# A helical minibinder for a Suppressor of forked domain protein

## The starting interface

The starting design was an acidic, 77-residue minibinder that laid two helices against a Suppressor of forked domain-containing protein from flowering plants (Mesangiospermae).

Target sequence, possibly one domain of the protein: MRSVQHISSAPGFLAMYERTRQYTLADELLDRMTKRFKTSCNIWLRCIQLALKQSKDLEYIKSIVKCALLSIPQSKRIKFLSQTAILEFKRGVPEEGRSRFELILRESPKRTDLWSVYLDQVIKHL

Starting binder: DEEDDEEEEEEIVIAMLRMAARIFDEIDARQTDDEEVVDAFANLFFEIIDEDSADDAALSEAFENLMDLLDESDDDD

All structures and effects on binding were computed predictions, not measurements. Residues below belong to the binder unless assigned to the target.

Helix 1 ran along target residues Ala15 to Phe37, with Leu17 and Phe24 facing the interface. Helix 2 set Phe45 against a hydrophobic patch formed by target Ala26, Leu29, Leu30 and Met33. Around these contacts, acidic side chains paired with target arginines and a lysine. Each round modified the parent, meaning the best design so far.

## The N-terminal end of helix 1

In round 1, Glu10→His/Glu11→Arg was predicted to boost binding. Glu11 had placed a negative charge beside target Glu18, whereas Arg11 rested against that residue with the opposite charge. His10 gave up a salt bridge to target Arg19 but still touched it and kept the hydrogen bond to target Gln22. Relief of repulsion plausibly explained the gain, and this design became the parent.

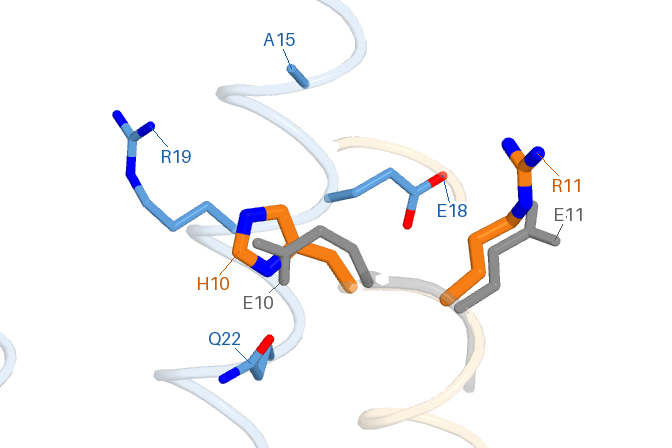
Glu10→His/Glu11→Arg near target Glu18, Arg19 and Gln22, with old side chains gray, new ones orange and target residues blue. Only one of the repeated predictions is pictured each time, with dashes for its possible hydrogen bonds; a bond that most other predictions lack is treated as absent in the text.

## The central hydrophobic surface and its rim

Round 2, Arg11→Gln/Asp33→Gln/Phe41→Trp/Phe45→Ile, was predicted to be severely damaging. Ile45 left the hydrophobic patch and retained only target Arg46, Gln33 lost a salt bridge to target Arg36, and Gln11 merely grazed target Glu18. Trp41 reached more nonpolar surface, apparently without compensating.

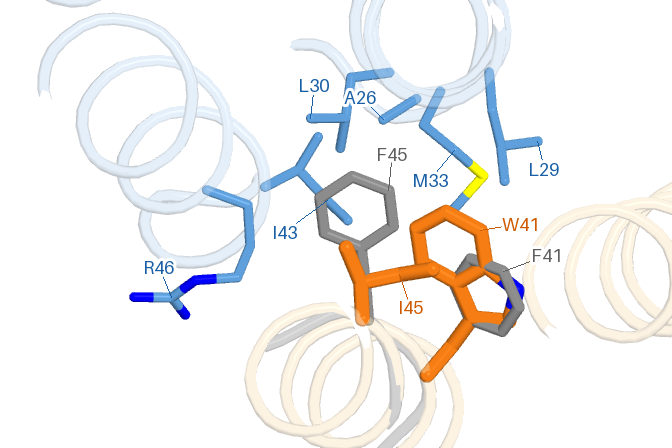
Phe45→Ile and Phe41→Trp with target Ala26, Leu29, Leu30, Met33, Ile43 and Arg46.

Phe41→Trp/Phe45→Glu/Phe46→Trp/Glu51→Leu, in round 3, was predicted to diminish binding sharply. Both tryptophans added contacts, but Glu45 touched only target Leu30, and Leu51 lost a salt bridge to target Lys53. A carboxylate is costly to strip of water, so placing one against nonpolar surface probably contributed.

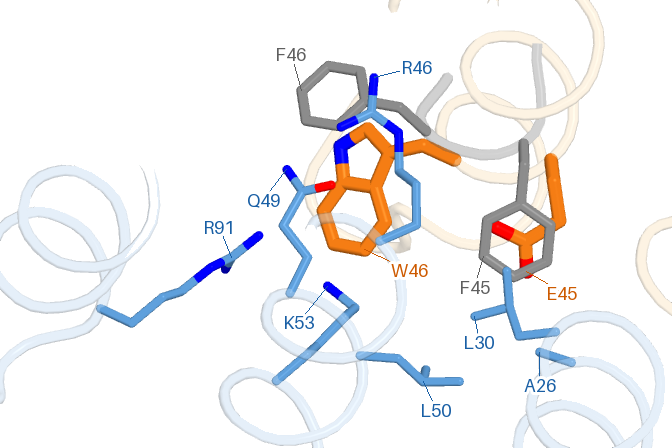
Phe45→Glu and Phe46→Trp with target Leu30, Arg46, Gln49 and Arg91.

Round 4 combined Glu3→Lys/Leu17→Phe/Ala21→Glu/Glu51→Met and was predicted to be deleterious. Phe17 traded contact with target Gln22 for target Leu25, which Ile14 no longer touched. Glu21 gained a salt bridge to target Arg32, while Met51 lost the one to target Lys53. The bulkier ring may have disturbed the fit of helix 1.

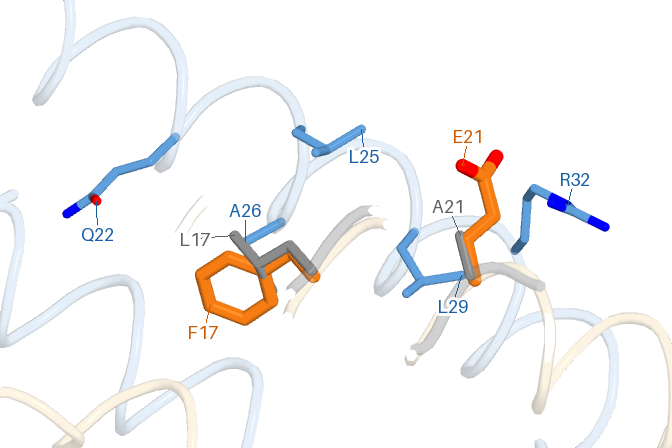
Leu17→Phe and Ala21→Glu with target Gln22, Leu25, Ala26, Leu29 and Arg32.

In round 5, Glu7→Ile/Phe24→Leu was predicted to diminish binding. Ile7 removed a negative charge near target Glu18. Leu24 kept target Arg32 and Phe37 but lost the ring's contacts with target Leu29, Met33 and Arg36. Reduced coverage may have mattered in this combination, although the pair did not isolate it.

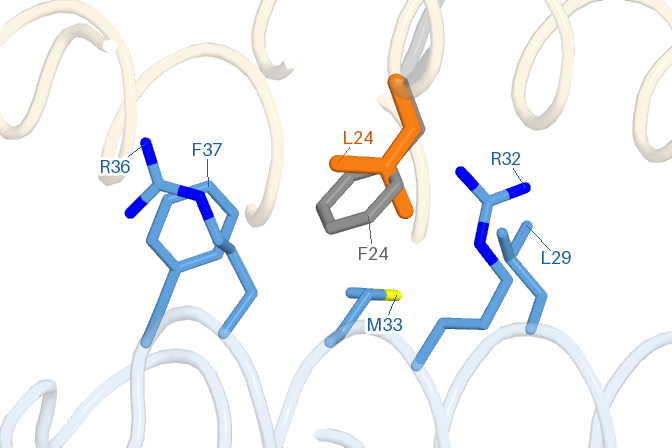
Phe24→Leu with target Leu29, Arg32, Met33, Arg36 and Phe37.

## The loops and the two binding helices

The loop substitutions of round 6, Gln31→Glu/Glu51→Arg, were predicted to be neutral. Position 31 only brushed target Arg36 in either form. Arg51 abandoned the salt bridge to target Lys53 while Asp50 gained one to target Lys90, suggesting that ion pairs at this edge were exchangeable. The substitutions were not retained.

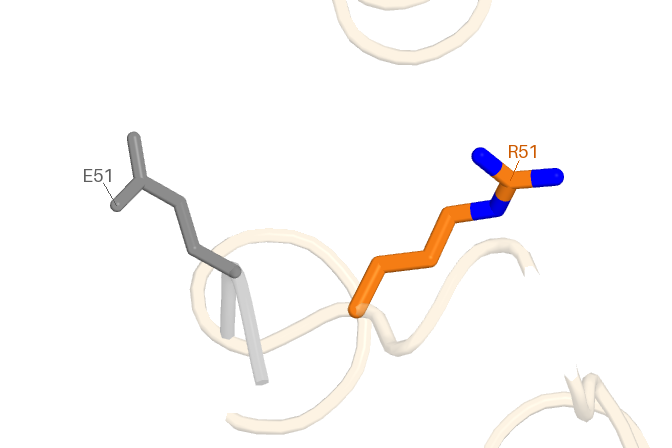
Glu51→Arg, with the old binder laid onto the new pose and no target residue near enough to draw.

Round 7, Glu6→Ala/His10→Tyr/Phe45→Ser/Asp50→Gln, was predicted to be damaging. The small, polar Ser45 reached only target Met33. Ala6 lost a salt bridge to target Arg19, and Tyr10 lost the hydrogen bond to target Gln22, so the cost could have come from either helix.

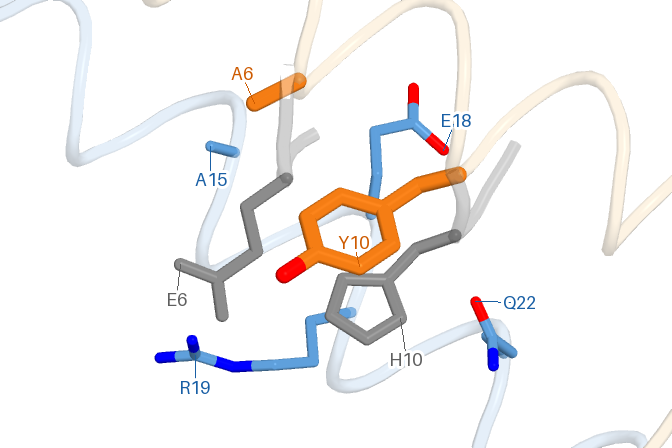
His10→Tyr and Glu6→Ala with target Ala15, Glu18, Arg19 and Gln22.

Asp25→Glu/Phe45→Arg followed in round 8 and was predicted to be highly deleterious. The binder could not be placed reliably, so its new contacts were unknown. In the parent, Asp25 had paired with target Arg32. Arg45 would presumably have brought a positive charge onto the hydrophobic patch, close to target Arg46.

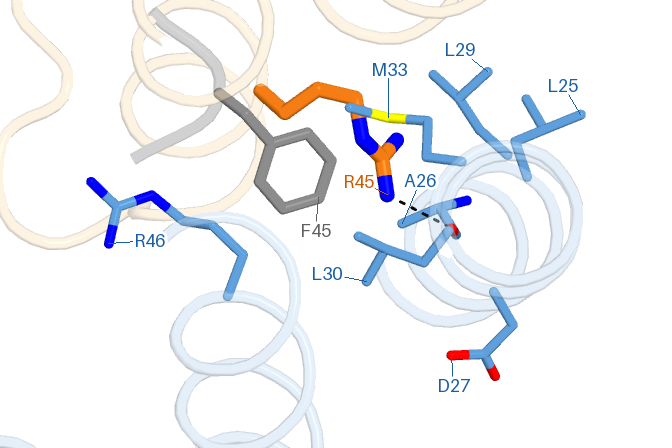
Phe45→Arg with target Ala26, Leu29, Leu30, Met33 and Arg46.

In round 9, Arg11→Pro/Asp39→Glu was predicted to diminish binding. Pro11 lost contact with target Glu18, and the longer Glu39 did not preserve the hydrogen bond to target Asn42. Proline lacks the backbone NH used in helical hydrogen bonding and may also have distorted helix 1.

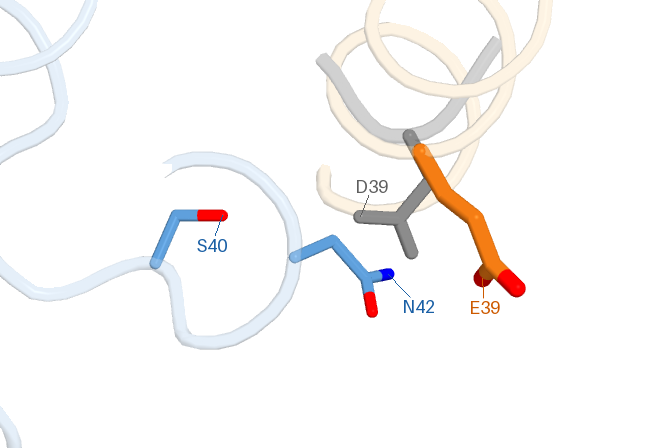
Asp39→Glu with target Ser40 and Asn42.

Round 10 introduced Leu17→Ala/Phe24→Tyr/Phe46→Trp/Glu51→Asp, which was predicted to be severely damaging. Ala17 no longer reached target Gln22 or Ala26, and Tyr24 lost target Arg36. Trp46 extended to target Leu50 and Lys53, and Asp51 kept its salt bridge. The losses along helix 1 may have outweighed these contacts.

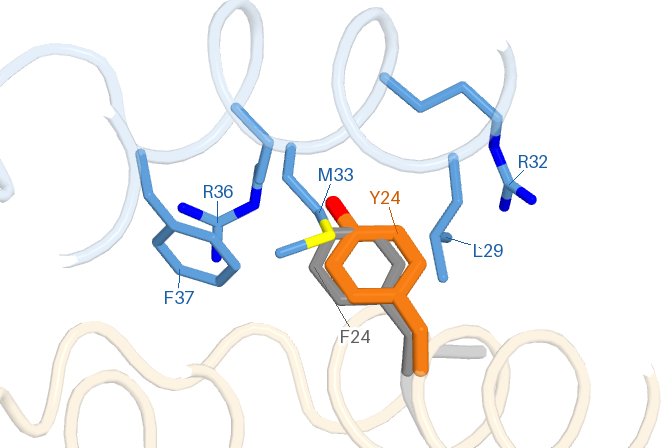
Phe24→Tyr with target Leu29, Arg32, Met33, Arg36 and Phe37.

## Helix 2 and the neighboring face of helix 1

Phe24→Leu/Ala42→Gly/Phe46→Gly/Ile49→Thr, in round 11, was predicted to be tolerated. Leu24 again covered less surface, and the three smaller helix 2 residues kept only glancing contacts, mainly between target Asn42 and Lys53. Asp28 gained a salt bridge to target Arg32, but the contacts did not explain why so much trimming cost so little. Leucine at position 24 was evidently not always a liability. The parent was kept.

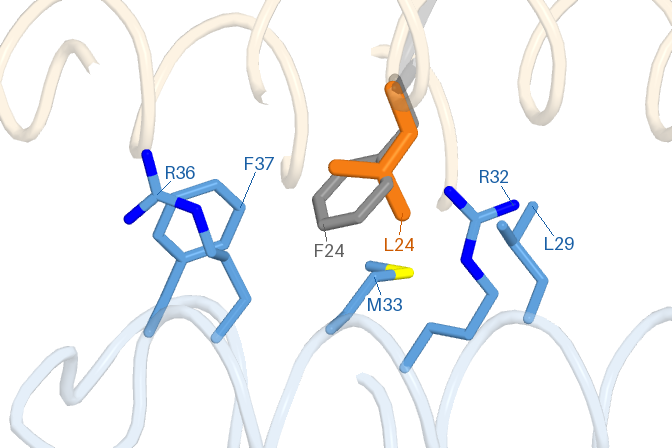
Phe24→Leu beside target Leu29, Arg32, Met33, Arg36 and Phe37.

Round 12, Val38→Ala/Asp52→Glu, was predicted to be neutral. Ala38 lost target Ile43 but stayed against target Phe37, and Glu52 preserved the salt bridge to target Arg91. Side-chain length seemed to matter little at these sites, and neither substitution was adopted.

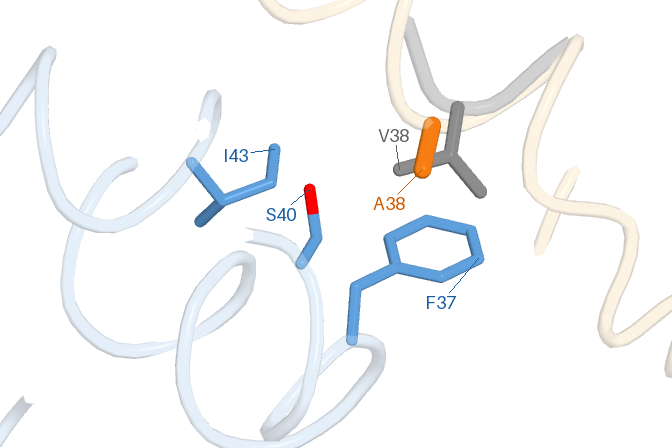
Val38→Ala with target Phe37, Ser40 and Ile43.

In round 13, Ala42→Gly/Leu59→Val was predicted to leave binding about unchanged. Gly42 made looser contact with target Asn42, whose hydrogen bond passed from Asp39 to Asn43, perhaps limiting the cost. Position 59, in helix 3, had no persistent target contact in either form. The parent again stayed.

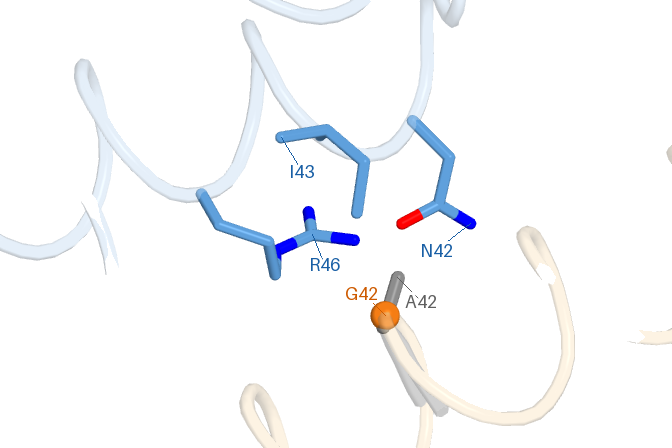
Ala42→Gly with target Asn42, Ile43 and Arg46.

Round 14 combined Arg11→Val/Leu17→Gly/Asp28→Glu/Phe46→Ala and was predicted to be deleterious. Val11 and Gly17 both lost their target contacts, while Glu28 switched its salt bridge from target Arg36 to target Arg32. Ala46 still touched target Arg46. Since glycine at position 46 had been tolerated, the helix 1 substitutions were the likelier cause.

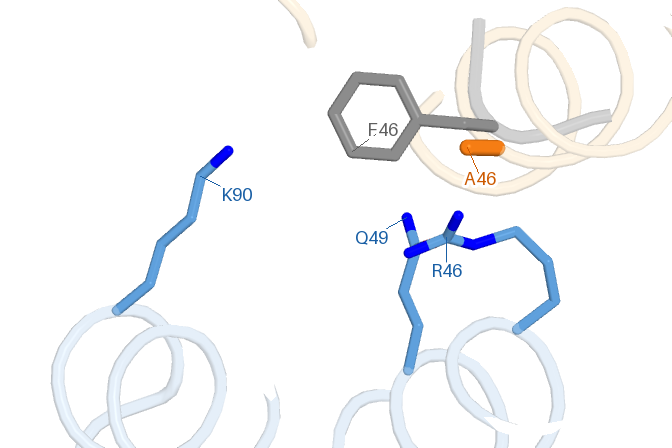
Phe46→Ala with target Arg46, Gln49 and Lys90.

Ile27→Leu/Phe46→Leu, in round 15, was predicted to be tolerated. Leu27 lay against target Phe37 as isoleucine had, and Leu46 kept target Arg46 while releasing target Gln49. The ring at position 46 again appeared dispensable, though the pair was not carried forward.

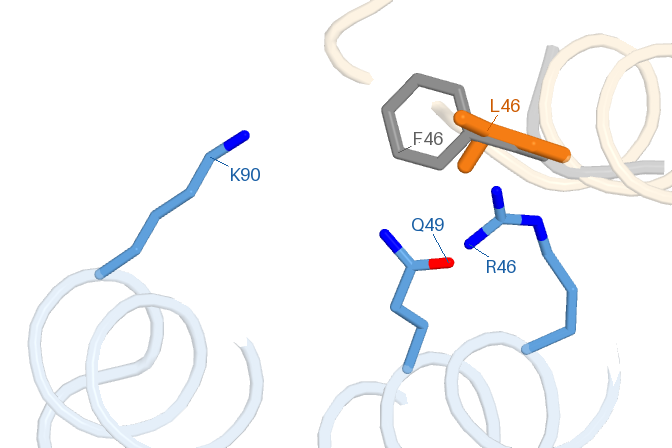
Phe46→Leu with target Arg46, Gln49 and Lys90.

In round 16, Glu7→Ile/Val13→Ile/Phe41→Leu/Phe46→Gly was predicted to be advantageous. Ile7 retained contact with target Leu14 and Ala15 without repelling target Glu18, which now formed a salt bridge with Arg11. Ile13 and Leu41 kept their respective partners, target Gln22 and Met33. Gly46 exchanged side-chain packing for a backbone hydrogen bond to target Gln49.

Elsewhere, Ala21 settled against target Leu29, and Ala42 against target Ile43. Better charge matching and closer seating may both have helped, but no single substitution could be credited. All four were retained.

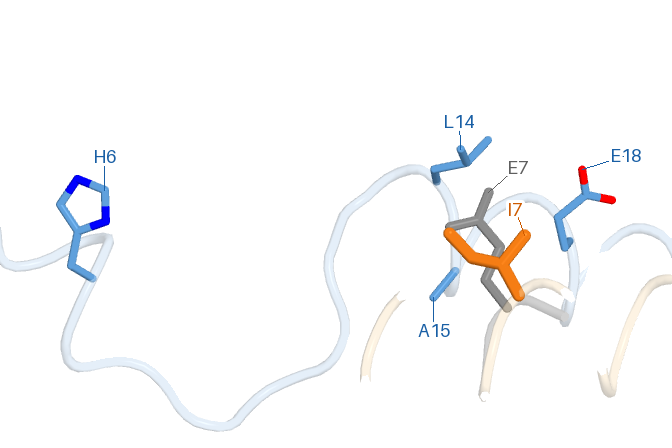
Glu7→Ile with target His6, Leu14, Ala15 and Glu18.

## The whole interface

The best design came from round 16 and was predicted to bind better than the start, with a confidently modelled interface. It carried Glu7→Ile/Glu10→His/Glu11→Arg/Val13→Ile/Phe41→Leu/Phe46→Gly.

Final binder: DEEDDEIEEHRIIIAMLRMAARIFDEIDARQTDDEEVVDALANLFGEIIDEDSADDAALSEAFENLMDLLDESDDDD

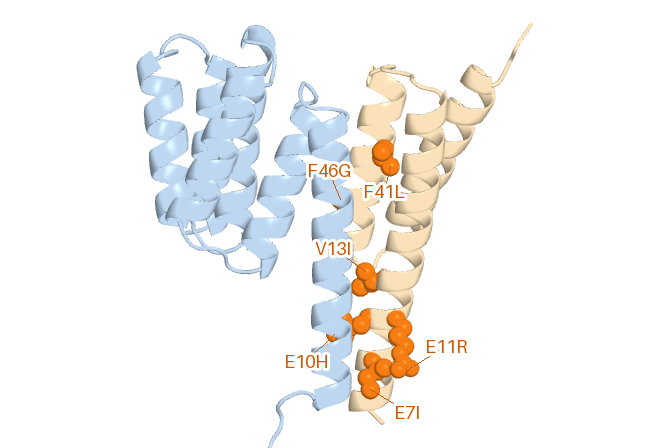
The final complex, with the target pale blue, the binder pale orange and side chains that differ from the start as orange spheres.

Because substitutions always came in groups, the preferences of individual positions were inferred. The predictions most consistently favored phenylalanine at position 45, covering the target's hydrophobic patch, and leucine at position 17, against target Gln22 and Ala26. Every design that replaced either fared worse. Phe24 also made broad contacts, although the evidence that its ring was needed was mixed.

Near target Glu18, the predictions favored fewer acids, with a nonpolar residue at position 7, histidine at 10 and arginine at 11. Acids facing target Arg32 and Arg36 remained at positions 25, 28 and 33, whereas the salt bridge from position 51 appeared replaceable. Positions 38, 41, 42 and 46 accepted smaller residues.

The predictions argued against charged or smaller side chains at position 45, a marked size change at 17, and loss of the arginine at 11. Tryptophan at 41 or 46 added contacts but appeared only in designs predicted to bind far worse, so the favored binder kept Leu17 and Phe45, had compact residues at 41 and 46, and matched the target's local charge.